# Refining an antibody Fv against a Fis-like protein

The target is a putative Fis-like DNA-binding protein from Pseudomonadota, possibly a single domain of it.

Target sequence: MSKESIQEVVTKSLEEYFNDLGEQQPSNIYDMVVMTVERPILQVVMHRADGNQSHAAQMLGINRNTLRKKLQEHGLL

Starting Fv: VH: QVQLQQWGAGLLKPSETLSLTCAVYGGSIRSHYWSWIRQPPGKGLEWIGEINHSGSTNYNPSLKSRVTMSVDTSKNQFSLKVSSVTAADTAVYFCARLNILMGGMDVWGKGTTVTVSS VL: QSVLTQPPSASGTPGQRVSISCSGSSSNDDLGPVWWYQQLPGTAPKLLIFNSRLRPSGVPDRFSGSKSGTSASLAISGLRSEDEADYYCAAWDDSLRAWVFGTGTKVTVL

Computed backbone of the complex, before any changes:
Amino acid sequence: MSKESIQEVVTKSLEEYFNDLGEQQPSNIYDMVVMTVERPILQVVMHRADGNQSHAAQMLGINRNTLRKKLQEHGLL
Amino acid sequence: QVQLQQWGAGLLKPSETLSLTCAVYGGSIRSHYWSWIRQPPGKGLEWIGEINHSGSTNYNPSLKSRVTMSVDTSKNQFSLKVSSVTAADTAVYFCARLNILMGGMDVWGKGTTVTVSS
Amino acid sequence: QSVLTQPPSASGTPGQRVSISCSGSSSNDDLGPVWWYQQLPGTAPKLLIFNSRLRPSGVPDRFSGSKSGTSASLAISGLRSEDEADYYCAAWDDSLRAWVFGTGTKVTVL
């Protein structure tokens, strides 16, 4: 069975989200998607960096303060 | 809107195998993960396990030796078996969708009461 | 392994604010993201809060979630009689590869 691409999975999941809403208004879409994908990104990169936040921030292309806030939000410190 | 309908035998004798099925309506079983959760009378929730459409599973380690989940994509259904049941397996069993965008169980079946008699 | 501890009960009068804590097995360990479920009497649980602080569509904004490094909290402002229910936190335990539900809190509206 072919593996679906990340783009296909996100598109399919969002289309299903809208179909499930009925009369309800959509909300939190940006944070819903970003927070969901962000945690595994941080977990993999922190593991490869042996827990070194400066190294992980460099690998991620974000500054260290931003990384630390994200790690705290996801319970990865 | 996605809805879950569940069924299975509600009265078992000790040592029998519990078997429950959950059908997915209004959506495809090919997305998300699909979960079983149980709740003994007057007690809290216990996660049993999850499965996706490819048959990949995660089971609660406390139950793993007795649990088997399966999926039938052609029927848009997934199933739970718990072998060698005892009175401790008496509970309401719920199926649920683990929504991969929310990371949580956002659609639930109504529950099936399973009683294990002596 | 992971145990998510909640107070067994909480109560308030209509219009009051009620908070429910959810804490891991050690106050020194970071708690990961938390989900909250509401279970009305005789019904299946309903997802109330995901990723510690986000509400699914259709959940009133008087329900809010927050997380510090070691615990999470669900707040119900403007308490209403229909909020009388059992509330469960939940988190994914990476080492067990399993969902862990909290011990549950019965909220009573006086």

The site combines hydrophobic helix residues (Leu14, Met32, Met35), charged neighbours (Glu16, Asp20, Asp31, Arg39, Glu73), a connecting loop and the C-terminal tail. Binder residues are marked HC (heavy chain) or LC (light chain) and numbered sequentially along each chain; unmarked residues belong to the target. All structures and binding changes here are computed rather than measured.

## 1. LC Arg53Tyr

The predicted effect of LC Arg53Tyr is a large reduction in binding, so the start remains the running best. This CDR-L2 arginine forms salt bridges with Asp31 and Glu73. Losing its charge is a plausible cause, though the variant cannot be reliably placed on the target.

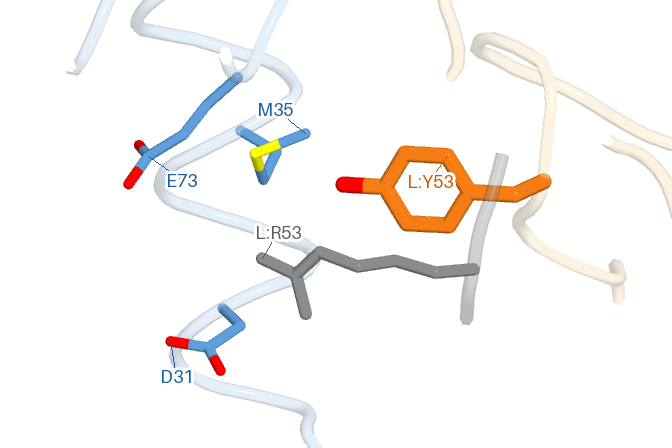
LC Arg53Tyr, with the old side chain gray, the new one orange, and target Asp31, Met35 and Glu73 blue. Each close-up shows one of several predicted models, with close polar atoms joined by dashes; the text goes by what most predictions agree on, which may be fewer bonds.

## 2. LC Asn51Ile

LC Asn51Ile leaves predicted binding on par with the running best and is not kept. Either side chain rests against Met35 from CDR-L2, while contacts elsewhere disappear, including LC Leu54 with Met35. Extra hydrophobicity alone seems to offer little here.

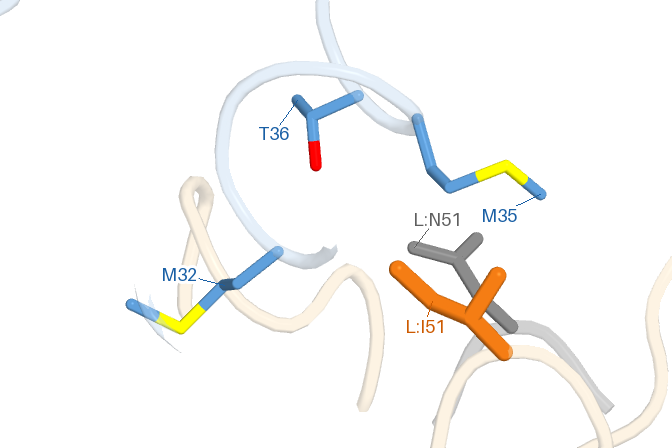
LC Asn51Ile beside target Met32, Met35 and Thr36.

## 3. HC Ser28Arg and HC Asn99His

Following HC Ser28Arg and HC Asn99His, the Fv is expected to bind more tightly, and both are carried forward. In CDR-H1, arginine only grazes Glu16, as serine did. In CDR-H3, histidine brushes Tyr17, where asparagine had no lasting partner. These faint contacts do not explain the gain.

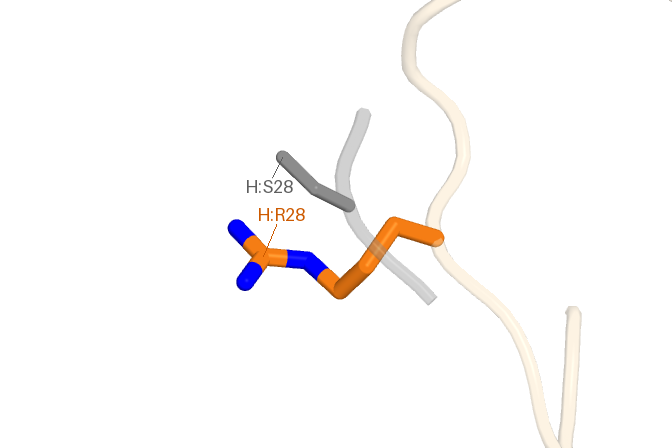
HC Ser28Arg, with no target residue near enough to draw.

## 4. HC Arg30Leu and LC Phe50Met

The modelled effect of HC Arg30Leu with LC Phe50Met is a large reduction in binding, and both are dropped. The CDR-H1 arginine has no stable target contact, whereas the framework phenylalanine lies against Met32. That makes the lost ring the likelier cause, but the pair yields no dependable structure and neither change is tested alone.

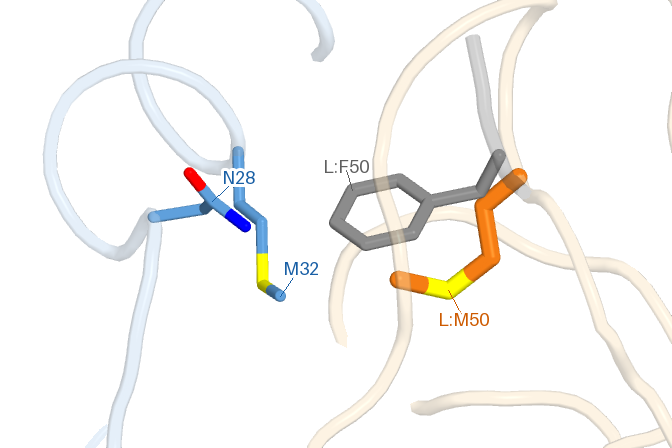
LC Phe50Met near target Asn28 and Met32.

## 5. HC Gly26Ala and LC Leu54Val

HC Gly26Ala with LC Leu54Val makes predicted binding inferior to the running best, so neither stays. HC position 26 skims Asp20 either way. In CDR-L2, the shorter valine keeps Asn28 and Asp31 but no longer reaches Met35. Poorer packing may outweigh gains elsewhere, including a hydrogen bond from LC Asn51 to Thr36, although alanine could also constrain CDR-H1.

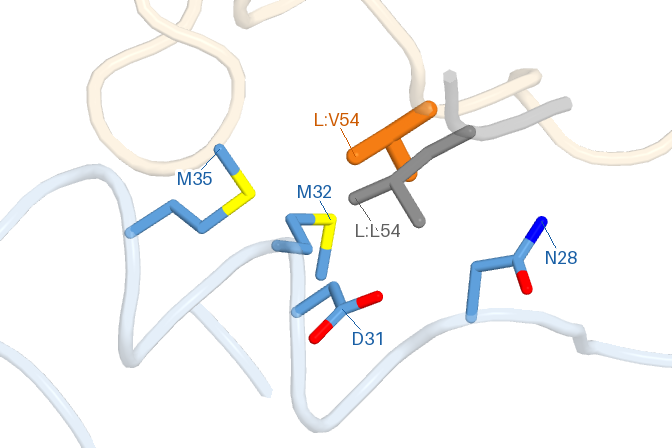
LC Leu54Val among target Asn28, Asp31, Met32 and Met35.

## 6. LC Asn51Tyr

After LC Asn51Tyr, the Fv is predicted to bind more tightly and becomes the running best. Tyrosine stays against Met35 and adds a hydrogen bond to Thr36, though HC Met102 loses contact with Met32. Combining a ring with a polar tip probably supplies what isoleucine could not.

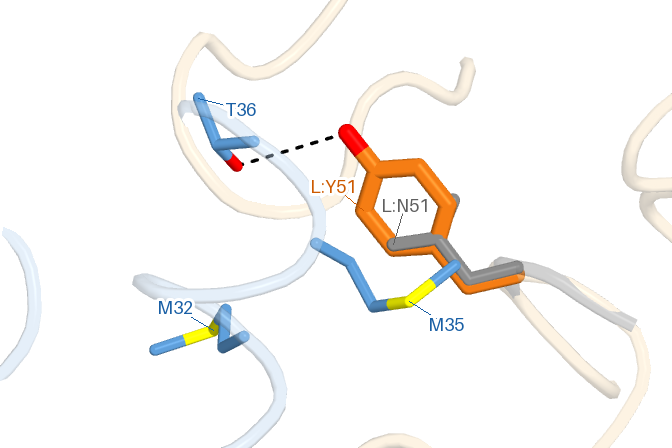
LC Asn51Tyr with target Met32, Met35 and Thr36.

## 7. HC Ser31Ile and HC Arg97Ser

The computed effect of HC Ser31Ile and HC Arg97Ser is a reduction in binding, and both are discarded. In CDR-H1, isoleucine lies along Lys12, Ser13 and Glu16, where serine only grazed Glu16. In CDR-H3, removing arginine breaks the salt bridge to Asp20, which may matter more than the added packing.

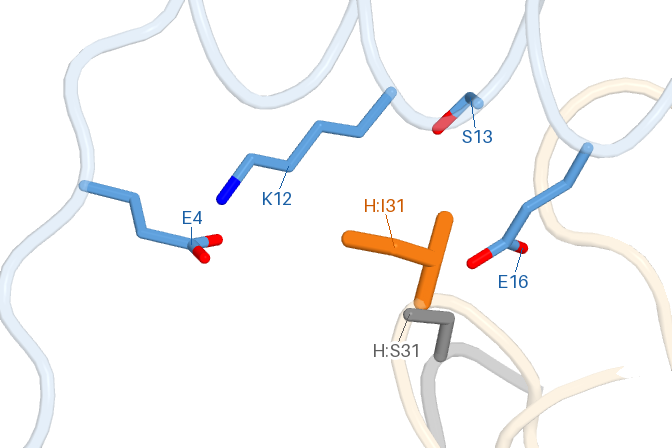
HC Ser31Ile near target Lys12, Ser13 and Glu16.

## 8. LC Asp30Glu

LC Asp30Glu leaves modelled binding level with the running best and is not adopted. Both acids meet Gly75 and Leu77 from CDR-L1. The longer glutamate loses a hydrogen bond to the Leu77 backbone, apparently at little cost.

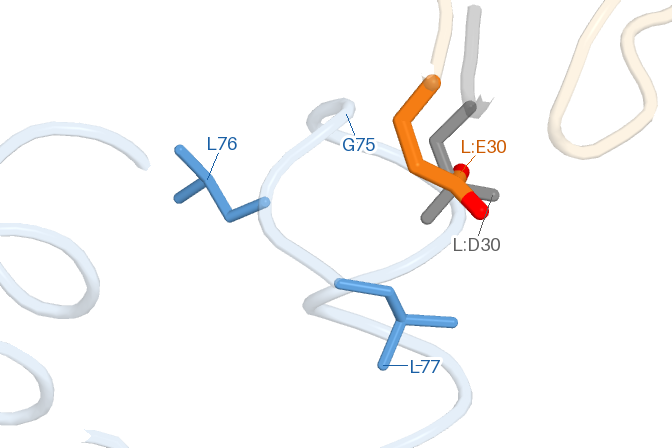
LC Asp30Glu beside target Gly75, Leu76 and Leu77.

## 9. LC Pro33Thr and LC Tyr51Ala

Following LC Pro33Thr and LC Tyr51Ala, the Fv is expected to bind far less tightly, so the running best stands. The CDR-L1 proline sits against His74, whereas threonine only skims Arg39, Glu73 and His74. Alanine still meets Met35 but loses the hydrogen bond to Thr36. Either loss could contribute, and contacts gained elsewhere do not appear to compensate.

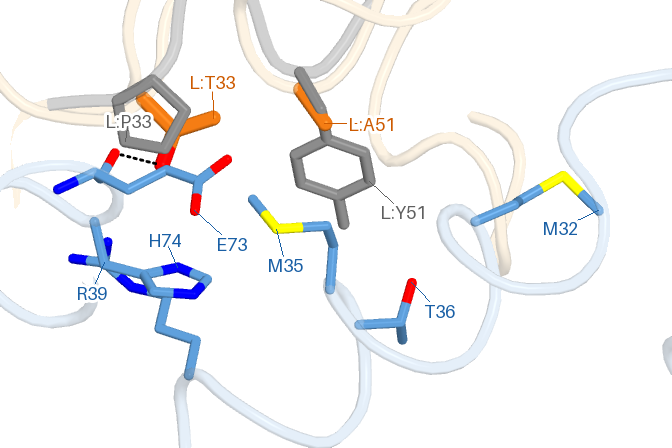
LC Pro33Thr and LC Tyr51Ala with target Met35, Thr36, Arg39 and His74.

## 10. LC Arg53Gly

The predicted effect of LC Arg53Gly is a large reduction in binding, and it is rejected. Glycine gives up the salt bridges to Asp31 and Glu73 and forms nothing lasting instead. Since bulky tyrosine also fares badly, this position probably needs positive charge as well as reach.

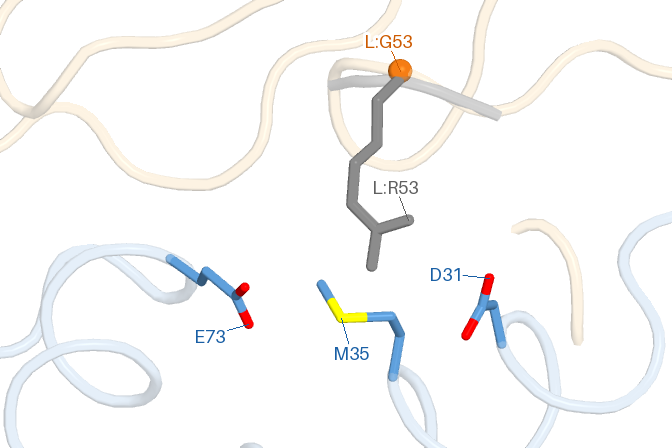
LC Arg53Gly opposite target Asp31, Met35 and Glu73.

## 11. HC Ile100Asp and LC Asp30Tyr

HC Ile100Asp with LC Asp30Tyr makes predicted binding superior to the running best, and both are kept. In CDR-H3, isoleucine only brushed Ser13 and Thr36; aspartate hydrogen-bonds to Ser13, despite sitting near the like-charged Glu16. Tyrosine gives up Gly75 and the Leu77 backbone bond, but lies against Leu77 and Gln72 and hydrogen-bonds to the latter. Either new polar contact could account for the gain.

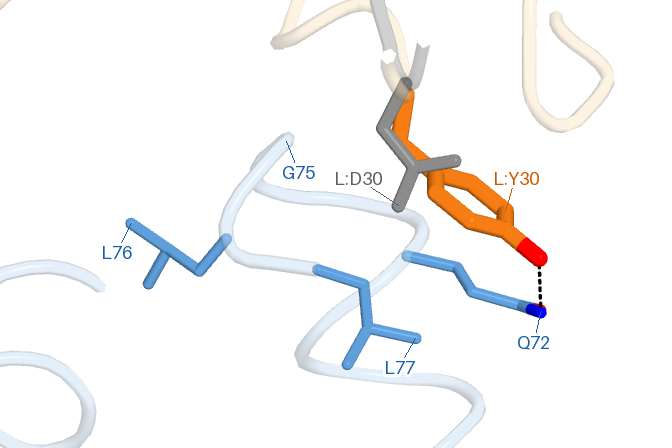
LC Asp30Tyr with target Gln72, Gly75, Leu76 and Leu77.

## 12. HC Gly26Glu and LC Gly32Asp

After HC Gly26Glu and LC Gly32Asp, the Fv is predicted to bind about as tightly as the running best, and neither is retained. HC position 26 loses its faint contact with Asp20. In CDR-L1, glycine skimmed Glu73, His74 and Gly75, while aspartate forms a salt bridge with Arg39. The cost of desolvating these charges may cancel the benefit.

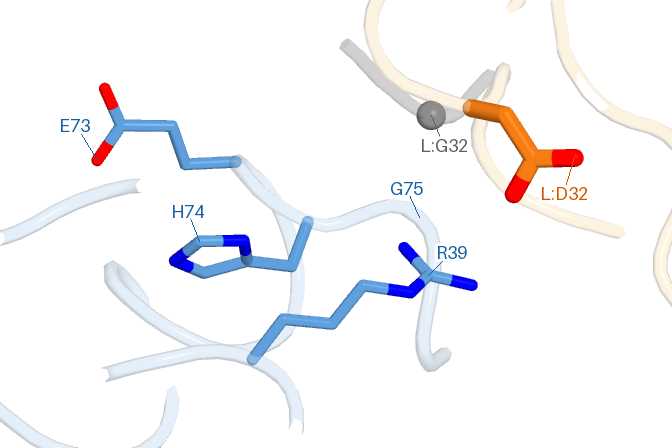
LC Gly32Asp near target Arg39, Glu73, His74 and Gly75.

## 13. LC Phe50Leu and LC Leu54Asn

The computed effect of LC Phe50Leu with LC Leu54Asn is a large reduction in binding, and both are dropped. The original phenylalanine covers Met32, and the original leucine meets Asn28 and Asp31. The variant's placement is too uncertain to read new contacts. Together with steps 4 and 5, this suggests a patch sensitive to side-chain shape.

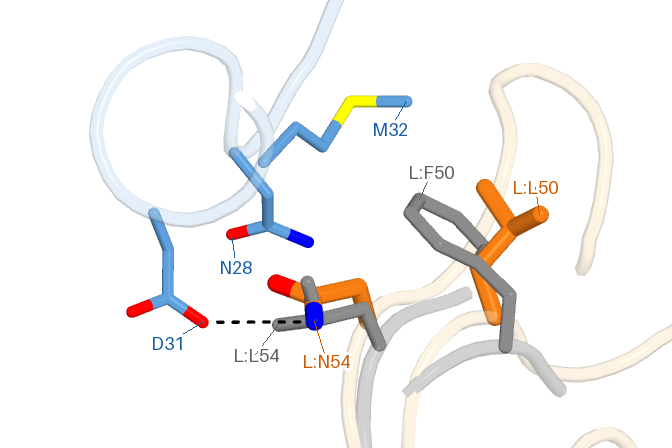
LC Phe50Leu and LC Leu54Asn by target Asn28, Asp31 and Met32.

## 14. HC Leu101Pro

HC Leu101Pro makes predicted binding far inferior to the running best and is discarded. This CDR-H3 leucine nestles among Ser13, Leu14 and Met32, and its backbone hydrogen-bonds to Thr36. Proline is shorter and restricts the backbone, so it may disrupt both roles, though no trustworthy arrangement emerges to confirm this.

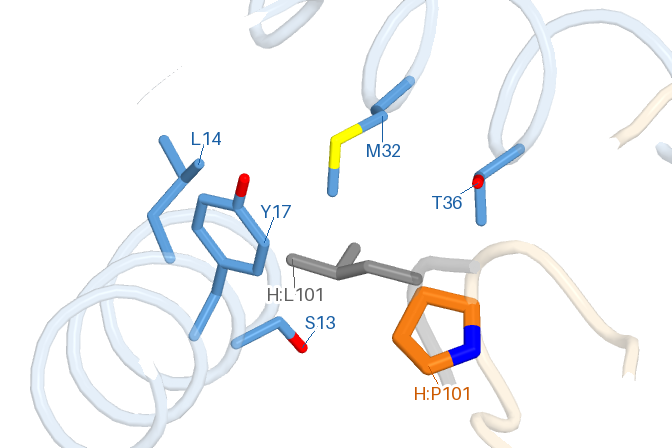
HC Leu101Pro among target Ser13, Leu14, Met32 and Thr36.

## 15. HC Ile29Met and LC Tyr30Gly

Following HC Ile29Met and LC Tyr30Gly, the Fv is expected to bind about as tightly as the running best, which stays unchanged. HC position 29, in CDR-H1, has no steady partner either way. Glycine loses Gln72 and only grazes Gly75 and Leu77, while Glu16 trades a hydrogen bond with HC Ser31 for a salt bridge with HC Arg28. The tyrosine may be dispensable, or that bridge may mask its loss.

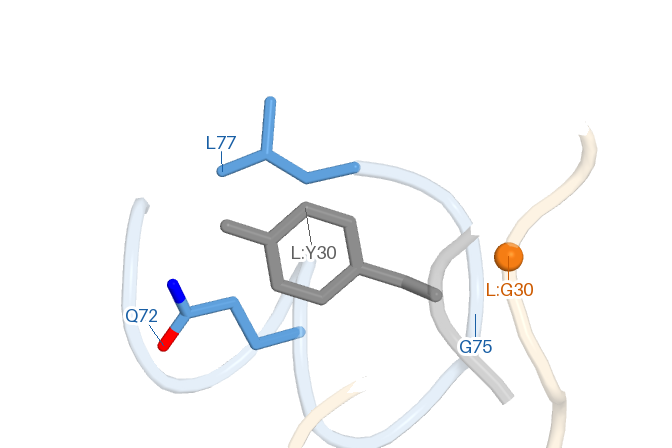
LC Tyr30Gly beside target Gln72, Gly75 and Leu77.

## The resulting design

The overall best comes from step 11 and is predicted to bind far better than the start. It carries HC Ser28Arg, HC Asn99His, HC Ile100Asp, LC Asp30Tyr and LC Asn51Tyr.

Final Fv: VH: QVQLQQWGAGLLKPSETLSLTCAVYGGRIRSHYWSWIRQPPGKGLEWIGEINHSGSTNYNPSLKSRVTMSVDTSKNQFSLKVSSVTAADTAVYFCARLHDLMGGMDVWGKGTTVTVSS VL: QSVLTQPPSASGTPGQRVSISCSGSSSNDYLGPVWWYQQLPGTAPKLLIFYSRLRPSGVPDRFSGSKSGTSASLAISGLRSEDEADYYCAAWDDSLRAWVFGTGTKVTVL

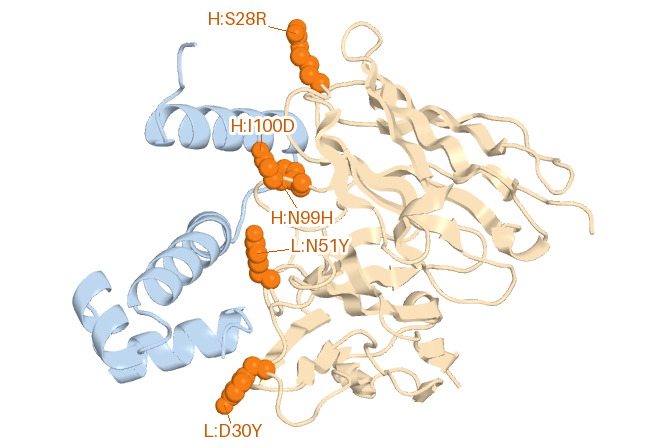
The final complex, with the target pale blue, the binder pale orange and the substituted side chains as orange spheres.

## What this target wants

The predictions most clearly favor a long, positive arginine at LC 53 for Asp31 and Glu73, a hydrophobic leucine at HC 101 for Leu14 and Met32, and a tyrosine at LC 51 that reaches both Met35 and Thr36.

Paired substitutions give less direct support for keeping aromatic LC Phe50 on Met32, LC Leu54 against Asn28 and Asp31, LC Pro33 against His74, and positive HC Arg97 opposite Asp20. They also favor HC Arg28 with HC His99, and hydrogen-bonding HC Asp100 with LC Tyr30, although LC position 30 appears tolerant.

The predictions argue against neutralizing the arginines that bridge to Asp20, Asp31 and Glu73, shrinking the side chains around Met32 and Met35, or placing proline at HC 101. Extra contacts at the edge of the site do not by themselves promise tighter predicted binding.